# Side-chain substitutions in a minibinder against YlbF

The target was the regulatory protein YlbF from Vagococcus.

Target sequence: MIYTDELLAIEDTIDLLCHNIIESDVVKNYVVTKVALLKNAETQQKVTAFEQAKRSFERVEPYGNHAPDYTEKRRALRKQKRLLDTDERIMRFRVAERELQEVLDYISYDIAQSISPDIKVDAGNPFFEFATRGCGGSCHIG

Starting binder sequence: QETLFRRLFKNEEERRRFEEALEAMLEAFRRAIREGASPEELRRMLKSGFRSAILYASEDSDDPEDFIAFFIRFLAQ

This is the structural model for those sequences.
Amino acid sequence: MIYTDELLAIEDTIDLLCHNIIESDVVKNYVVTKVALLKNAETQQKVTAFEQAKRSFERVEPYGNHAPDYTEKRRALRKQKRLLDTDERIMRFRVAERELQEVLDYISYDIAQSISPDIKVDAGNPFFEFATRGCGGSCHIG
Amino acid sequence: QETLFRRLFKNEEERRRFEEALEAMLEAFRRAIREGASPEELRRMLKSGFRSAILYASEDSDDPEDFIAFFIRFLAQ
């Protein structure tokens, strides 16, 4: 629906904000670190090994100790997670991702307050819990 | 809020530009709400604008598609 001058002005402010976010050092660092981890063969081998260990454990997890290889698969998953978590490119990417996430969390909070001005600001930081659950630490790596 | 953005933006001029753009958008949203615009329509405009800008900016880059999806998902909530 084509709207009034006010709605066109809103579209312009959205475009301006998007431009400043996309051209920011935070987003540039996110892209650079993501590309670096995707292009590194050793890092990608660790990603693949972790995903295989995760799938193997998930097949036995519902059965718990009743599965004969439950403990072995749990240990294998923990080992592969440790190897992946200590990868230099993964660590750099996770720092960059967290910084971008923090910016987006504040933007989302400010937008929510502007759209619904009657909502009181929660001192408990509900966006932190939401962002943690929404990103879960297991967001797709590649 | 101000302390966070100081940590995330190395260049003070870049931080200021970002903060001014955000404030201008939020003021425009508040005006539109006072004039009867629905919150749902404003959220749709925001989601559409960010999606279009990201797609345009990534036209010839190796930008990961999950970055775009991650970004839009955060702003759509």

All structures and effects on binding described here were predicted by computer, and none was measured in a laboratory.

## The binder's third helix

The first variant was L42Q/D62P. Binder Leu42 lay against target Ile10, while Asp62, in a loop, had no steady partner. The variant ranked far worse than the starting baseline and could not be placed reliably on the target. A polar amide may have suited the hydrophobic contact poorly, or proline may have strained the loop.

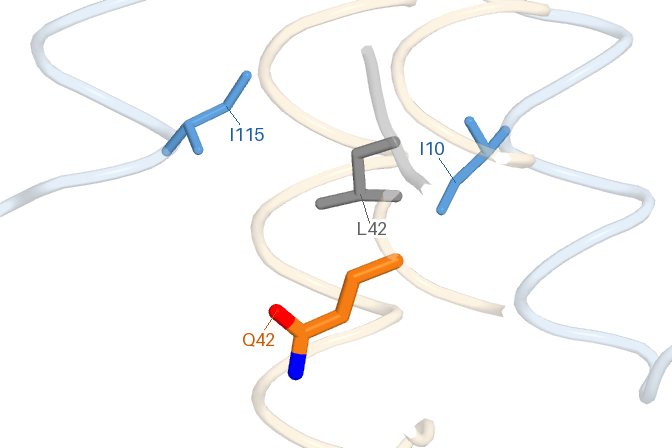
L42Q laid onto the earlier pose, with the old side chain gray, the new one orange, and target Ile10 and Ile115 blue. Dashes in these pictures mark polar contacts in a single prediction; the text goes by what most predictions agree on, which may be fewer bonds.

## The terminal helices and their neighbors

L4V/F74R changed binder Leu4, which touched target Tyr106 from the first helix, and Phe74, which touched target Leu104 from the fourth. It ranked far better and became the baseline. Val4 only grazed target Glu102, but Arg74 packed against target Gln101 and Leu104, formed a salt bridge with Asp105 and made a backbone hydrogen bond to Ser108. Binder Phe71 and Leu75 also gained contacts. Arginine plausibly suited this site by combining a nonpolar stem with a charged tip, although neither substitution was tested alone.

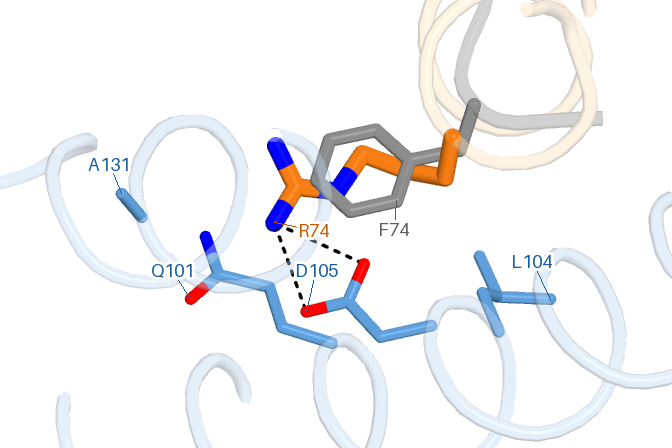
F74R with target Gln101, Leu104 and Asp105.

In L8P/M25L/F70S, the binder gave up Leu8 (against target Glu99 and Val103), Met25 (against Thr13, Ile14, Leu17 and Ile111) and Phe70 (against Leu100 and Leu104). The combination was expected to hurt greatly, and no dependable binding mode emerged. Proline could have broken the first helix, while leucine and serine may have filled their sites poorly.

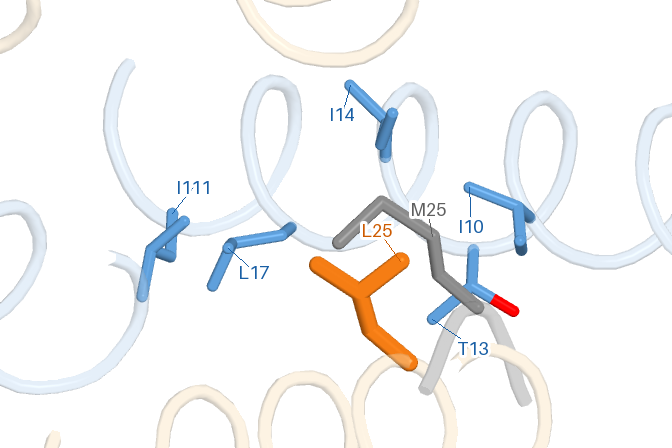
M25L among target Thr13, Ile14, Leu17 and Ile111.

A24S/R74Q altered binder Ala24, which brushed target Thr13, and Arg74, the partner of target Asp105. This variant ranked worse. Ser24 remained peripheral, Gln74 kept only target Leu104, and the contacts recently gained by binder Phe71 and Leu75 disappeared. Loss of the salt bridge may have contributed, but its effect was not isolated.

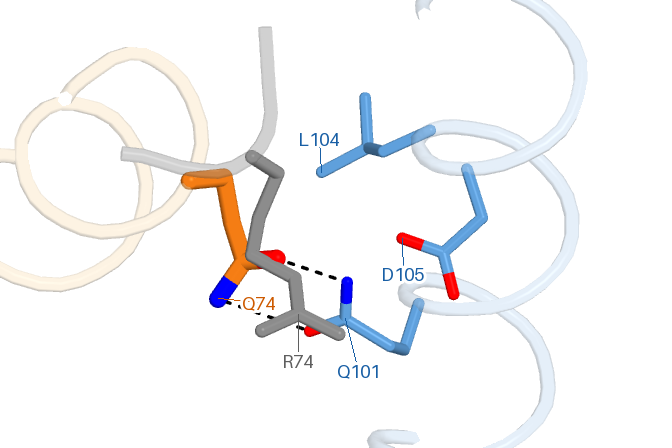
R74Q beside target Gln101, Leu104 and Asp105.

## The patch around target Ile115

F29H/R43E replaced two binder residues touching target Ile115: Arg43 in the third helix and Phe29 in the second, the latter also reaching target Ile10, Ile14 and Ile111. It ranked far worse, leaving the binder's position uncertain. Histidine was perhaps too polar for these isoleucines, and the charge reversal may have added to the cost.

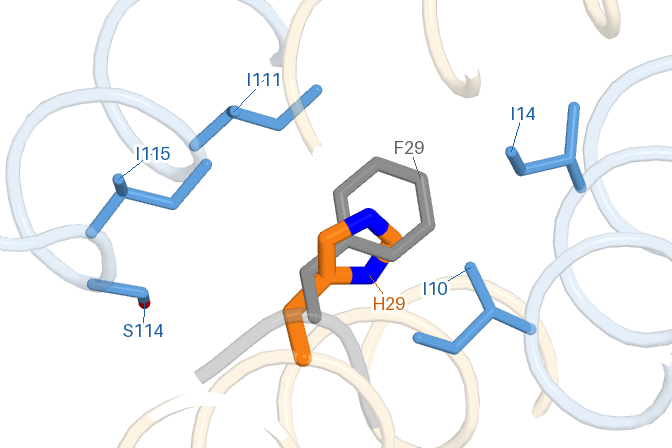
F29H among target Ile10, Ile14, Ile111 and Ile115.

## The surface between target Leu17 and Val103

Next came R7M/F9V. Binder Arg7 formed a salt bridge with target Glu102, and Phe9, in the following loop, rested on target Ser24 and Val103. The pair was expected to hurt substantially, and the prediction settled on no clear complex. Either the missing charge or the smaller hydrophobic side chain could have been responsible.

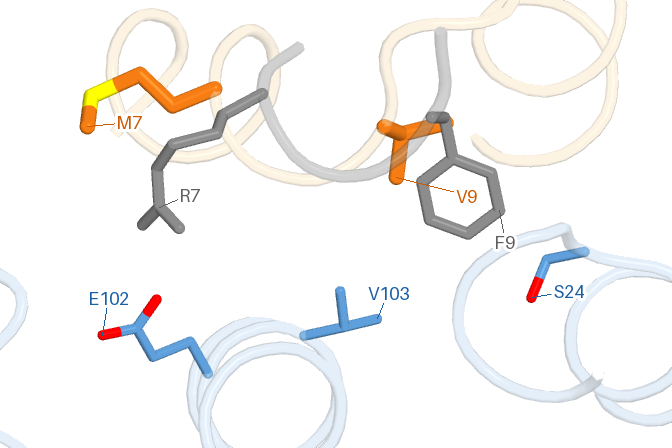
R7M/F9V with target Ser24, Glu102 and Val103.

Both substitutions in E14L/L22F fell in the binder's second helix. Glu14 touched target Ser24 and hydrogen-bonded to the backbone of Asp25, despite their like charges, while Leu22 met target Leu17. The variant ranked far worse and lacked a reliable placement. Any relief from repulsion was presumably outweighed by the lost hydrogen bond or the bulk of the new ring.

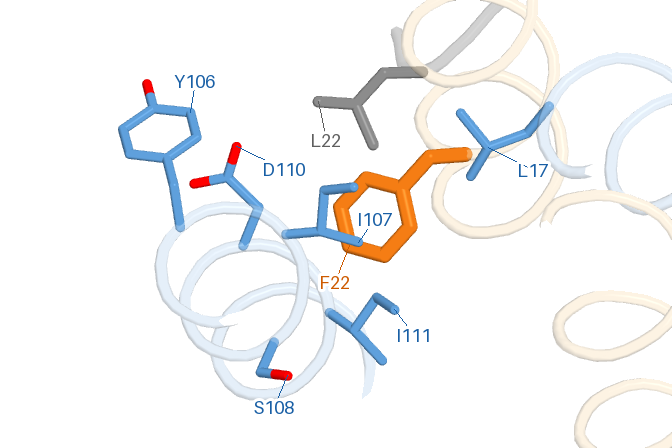
L22F laid onto the earlier pose, near target Leu17, Ile107 and Ile111.

R7D/A21G changed binder Arg7, paired with target Glu102, and Ala21, set against target Leu16 and Leu17. It ranked far below the baseline, with no convincing docked arrangement. Aspartate would be expected to repel the target glutamate, and glycine may have loosened the second helix.

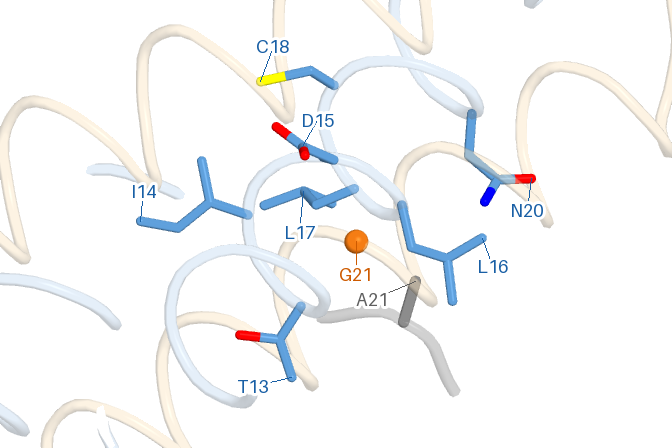
A21G laid onto the earlier pose, near target Leu16, Leu17 and Asn20.

In R17S/F71I, binder Arg17 had only skimmed target Asn20, whereas Phe71 in the fourth helix contacted target Val27, Leu100 and Leu104. These substitutions were expected to hurt badly, and the binder could not be located with confidence. Loss of the aromatic packing seemed the likelier cause, though serine also favors a helix less than arginine does.

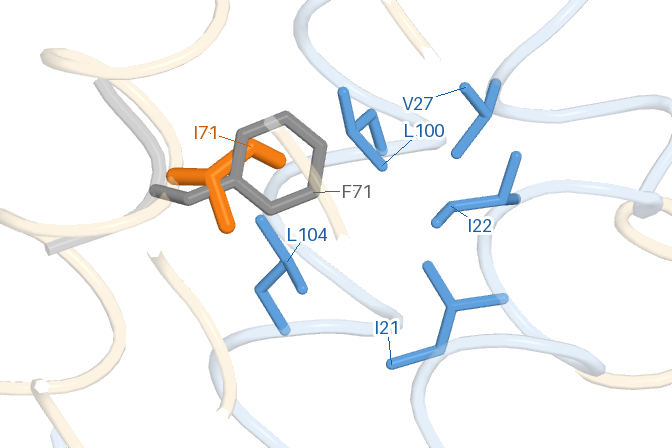
F71I among target Val27, Leu100 and Leu104.

E2H/L8I involved binder Glu2, which had no lasting contact, and Leu8, on target Glu99 and Val103. The variant ranked better and was carried forward. His2 hydrogen-bonded to target Asp110, and Ile8 added target Val26 and Glu102 to the existing contacts, although binder Phe9 left target Ser24. The new bond, a closer fit of the β-branched isoleucine, or both may have helped.

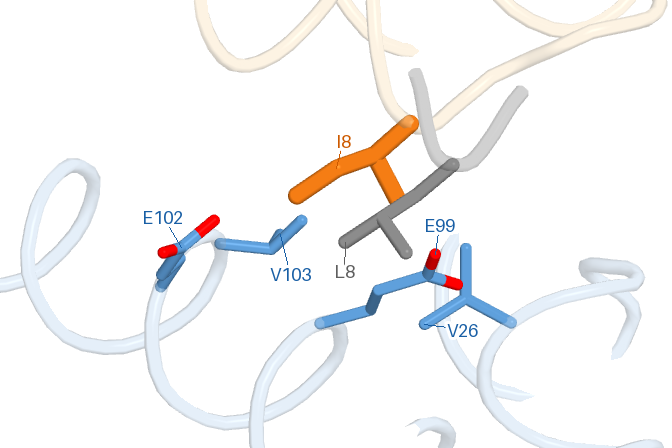
L8I with target Val26, Glu99, Glu102 and Val103.

I8L/A24E/M25Y restored leucine at that site and also replaced binder Ala24, at the edge of target Thr13, and Met25, among target Thr13, Ile14, Leu17 and Ile111. It ranked far worse, and its binding mode was unresolved. Since earlier baselines had accommodated Leu8, suspicion fell more on the bulky tyrosine in a largely hydrophobic site, or on the added charge.

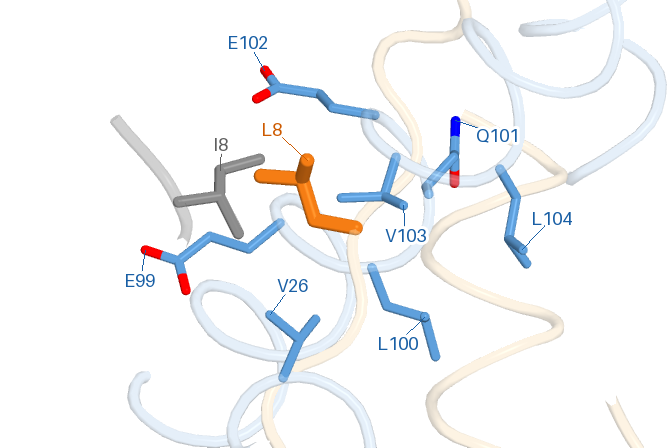
I8L laid onto the earlier pose, near target Val26, Glu99, Glu102 and Val103.

H2R/A21L exchanged binder His2, bonded to target Asp110, and Ala21, against target Leu16 and Leu17. The pair was expected to hurt severely. The binder shifted, Arg2 found no steady partner, and Leu21 retained only target Leu16. Binder Glu14 also lost its hydrogen bond to target Asp25. Leucine may have been too large for the space between the helices.

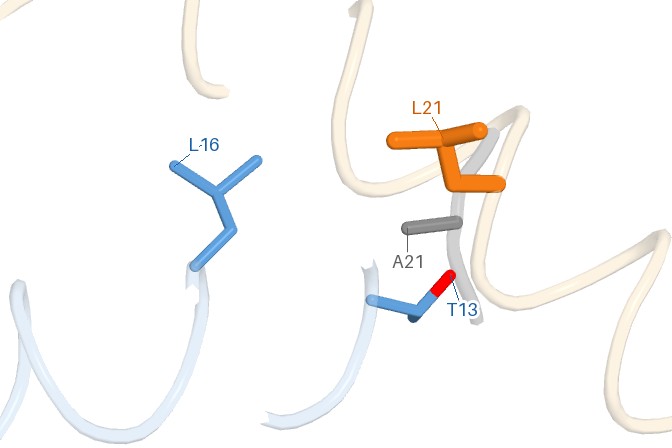
A21L near target Thr13 and Leu16, with the old binder laid onto the new pose.

F18V/A21S/D63I again changed binder Ala21, along with Phe18, which contacted target Leu17, Ile21, Val103 and Ile107, and the unengaged loop residue Asp63. Ranking better, it became the baseline. Ser21 kept alanine's contacts and hydrogen-bonded to target Asn20, Val18 touched only Asn20, and Ile63 reached target Ile22. Binder Phe5 picked up target Ile107, while a few contacts elsewhere lapsed. The new polar and loop contacts may together have offset the loss of the ring.

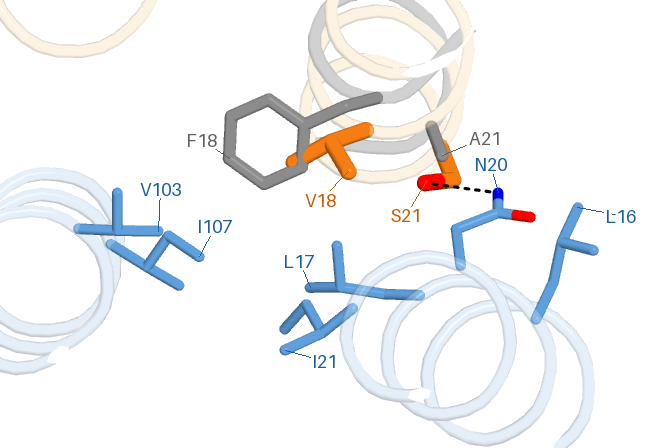
F18V/A21S with target Leu16, Leu17, Asn20, Ile21, Val103 and Ile107.

## The target helix bearing Asp105 and Asp110

Before H2Y/R74Q, binder His2 lay on target Tyr106, and Arg74 still formed its salt bridge with target Asp105. The variant ranked about the same, so the baseline was kept. Tyr2 just reached target Asp110, while Gln74 packed against Leu104 and made a hydrogen bond to Gln101 and a backbone one to Ser108. These bonds, absent from A24S/R74Q, may have compensated for the salt bridge.

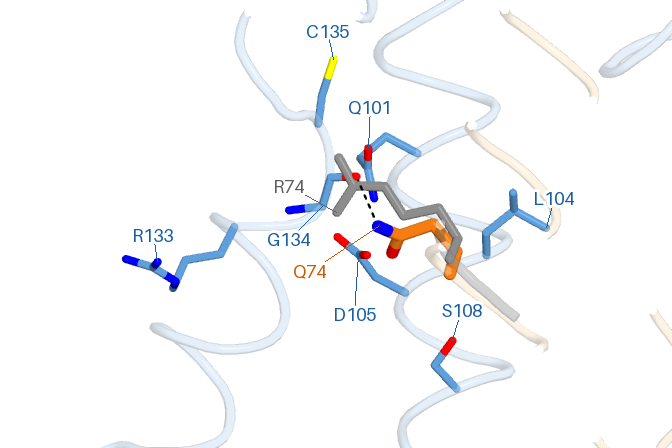
R74Q with target Gln101, Leu104, Asp105 and Ser108.

V18G/L22H replaced binder Val18, on target Asn20, and Leu22, on target Leu17 and Ile107. It was expected to hurt. Gly18 made only faint contact, and His22 left target Leu17 to lie against Tyr106, Ile107 and Asp110. A more flexible helix or poorer hydrophobic packing could have accounted for the decline.

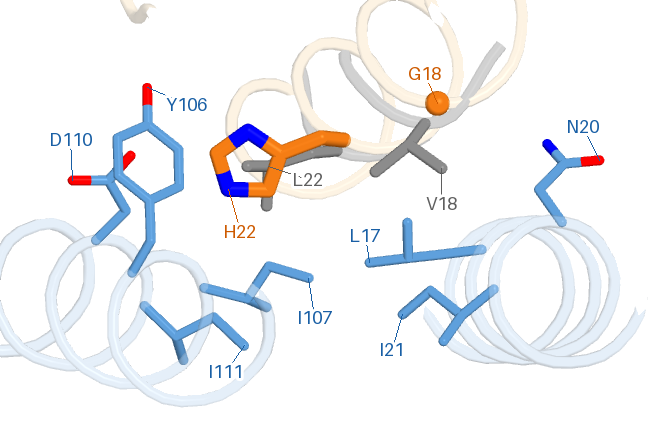
V18G/L22H near target Leu17, Asn20, Tyr106, Ile107 and Asp110.

## The binder's third and fourth helices

F50S/D62L/D66K altered binder Phe50 (against target Ile14, Leu17 and Ile111), Asp62 (brushing Val31) and Asp66 (salt-bridged to Lys34). The variant ranked far worse. Leu62 gained packing with target Val31 and Val35, but Ser50 and Lys66 hardly touched the target, and binder Ile63 and Phe67 lost contacts. Removing a central ring and reversing a complementary charge probably outweighed the loop's gain.

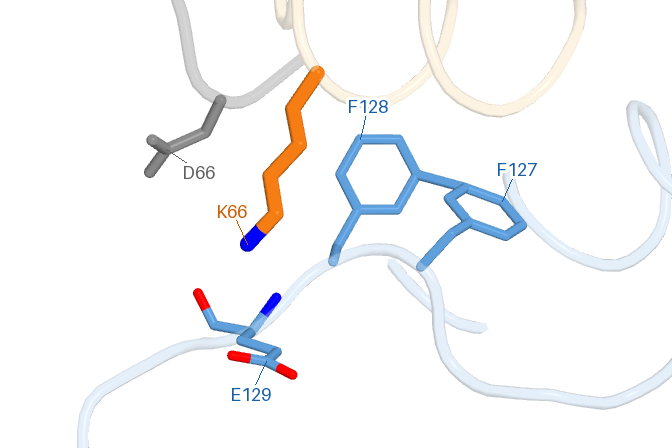
D66K near target Phe127, Phe128 and Glu129, with the old binder laid onto the new pose.

## The whole interface

The best design carried E2H/L4V/L8I/F18V/A21S/D63I/F74R. It ranked far better than the start, and its interface was predicted with confidence.

Final binder sequence: QHTVFRRIFKNEEERRRVEESLEAMLEAFRRAIREGASPEELRRMLKSGFRSAILYASEDSDIPEDFIAFFIRRLAQ

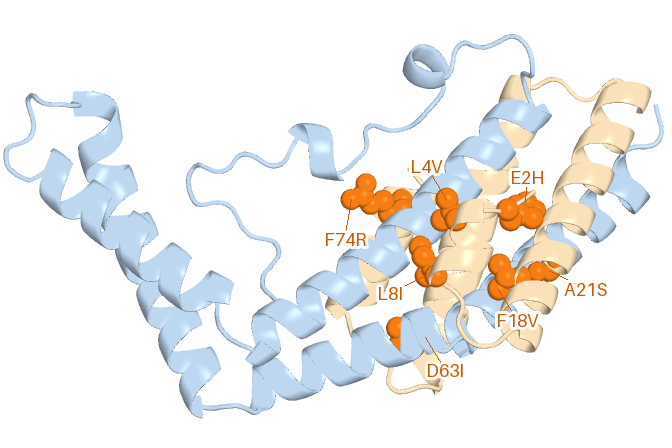
The final complex, with the target pale blue, the binder pale orange and the substituted side chains as orange spheres.

Because every variant combined substitutions, preferences at single positions remained inferences. The predictions favored a broad hydrophobic face, with binder Leu22, Met25, Phe29, Leu42 and Phe50 covering target Ile10, Ile14, Leu17, Ile111 and Ile115. Binder Ile8 and Phe9 extended it over target Val26 and Val103, and the rings of Phe70 and Phe71, along with Ile63, supplied further packing.

Around this face, they favored complementary polar groups: binder Arg7 opposite target Glu102, Asp66 opposite Lys34, and Glu14 at the backbone of Asp25. Binder position 74 suited a long polar side chain, preferably arginine facing target Asp105, though glutamine held level in one combination. Position 21 suited a small residue, alanine or a serine able to bond to target Asn20.

The predictions disfavored combinations that put polar residues into the hydrophobic face, added bulk at binder positions 21, 22 or 25, reversed the charges at 7 or 66, or introduced glycine or proline into the contacting helices.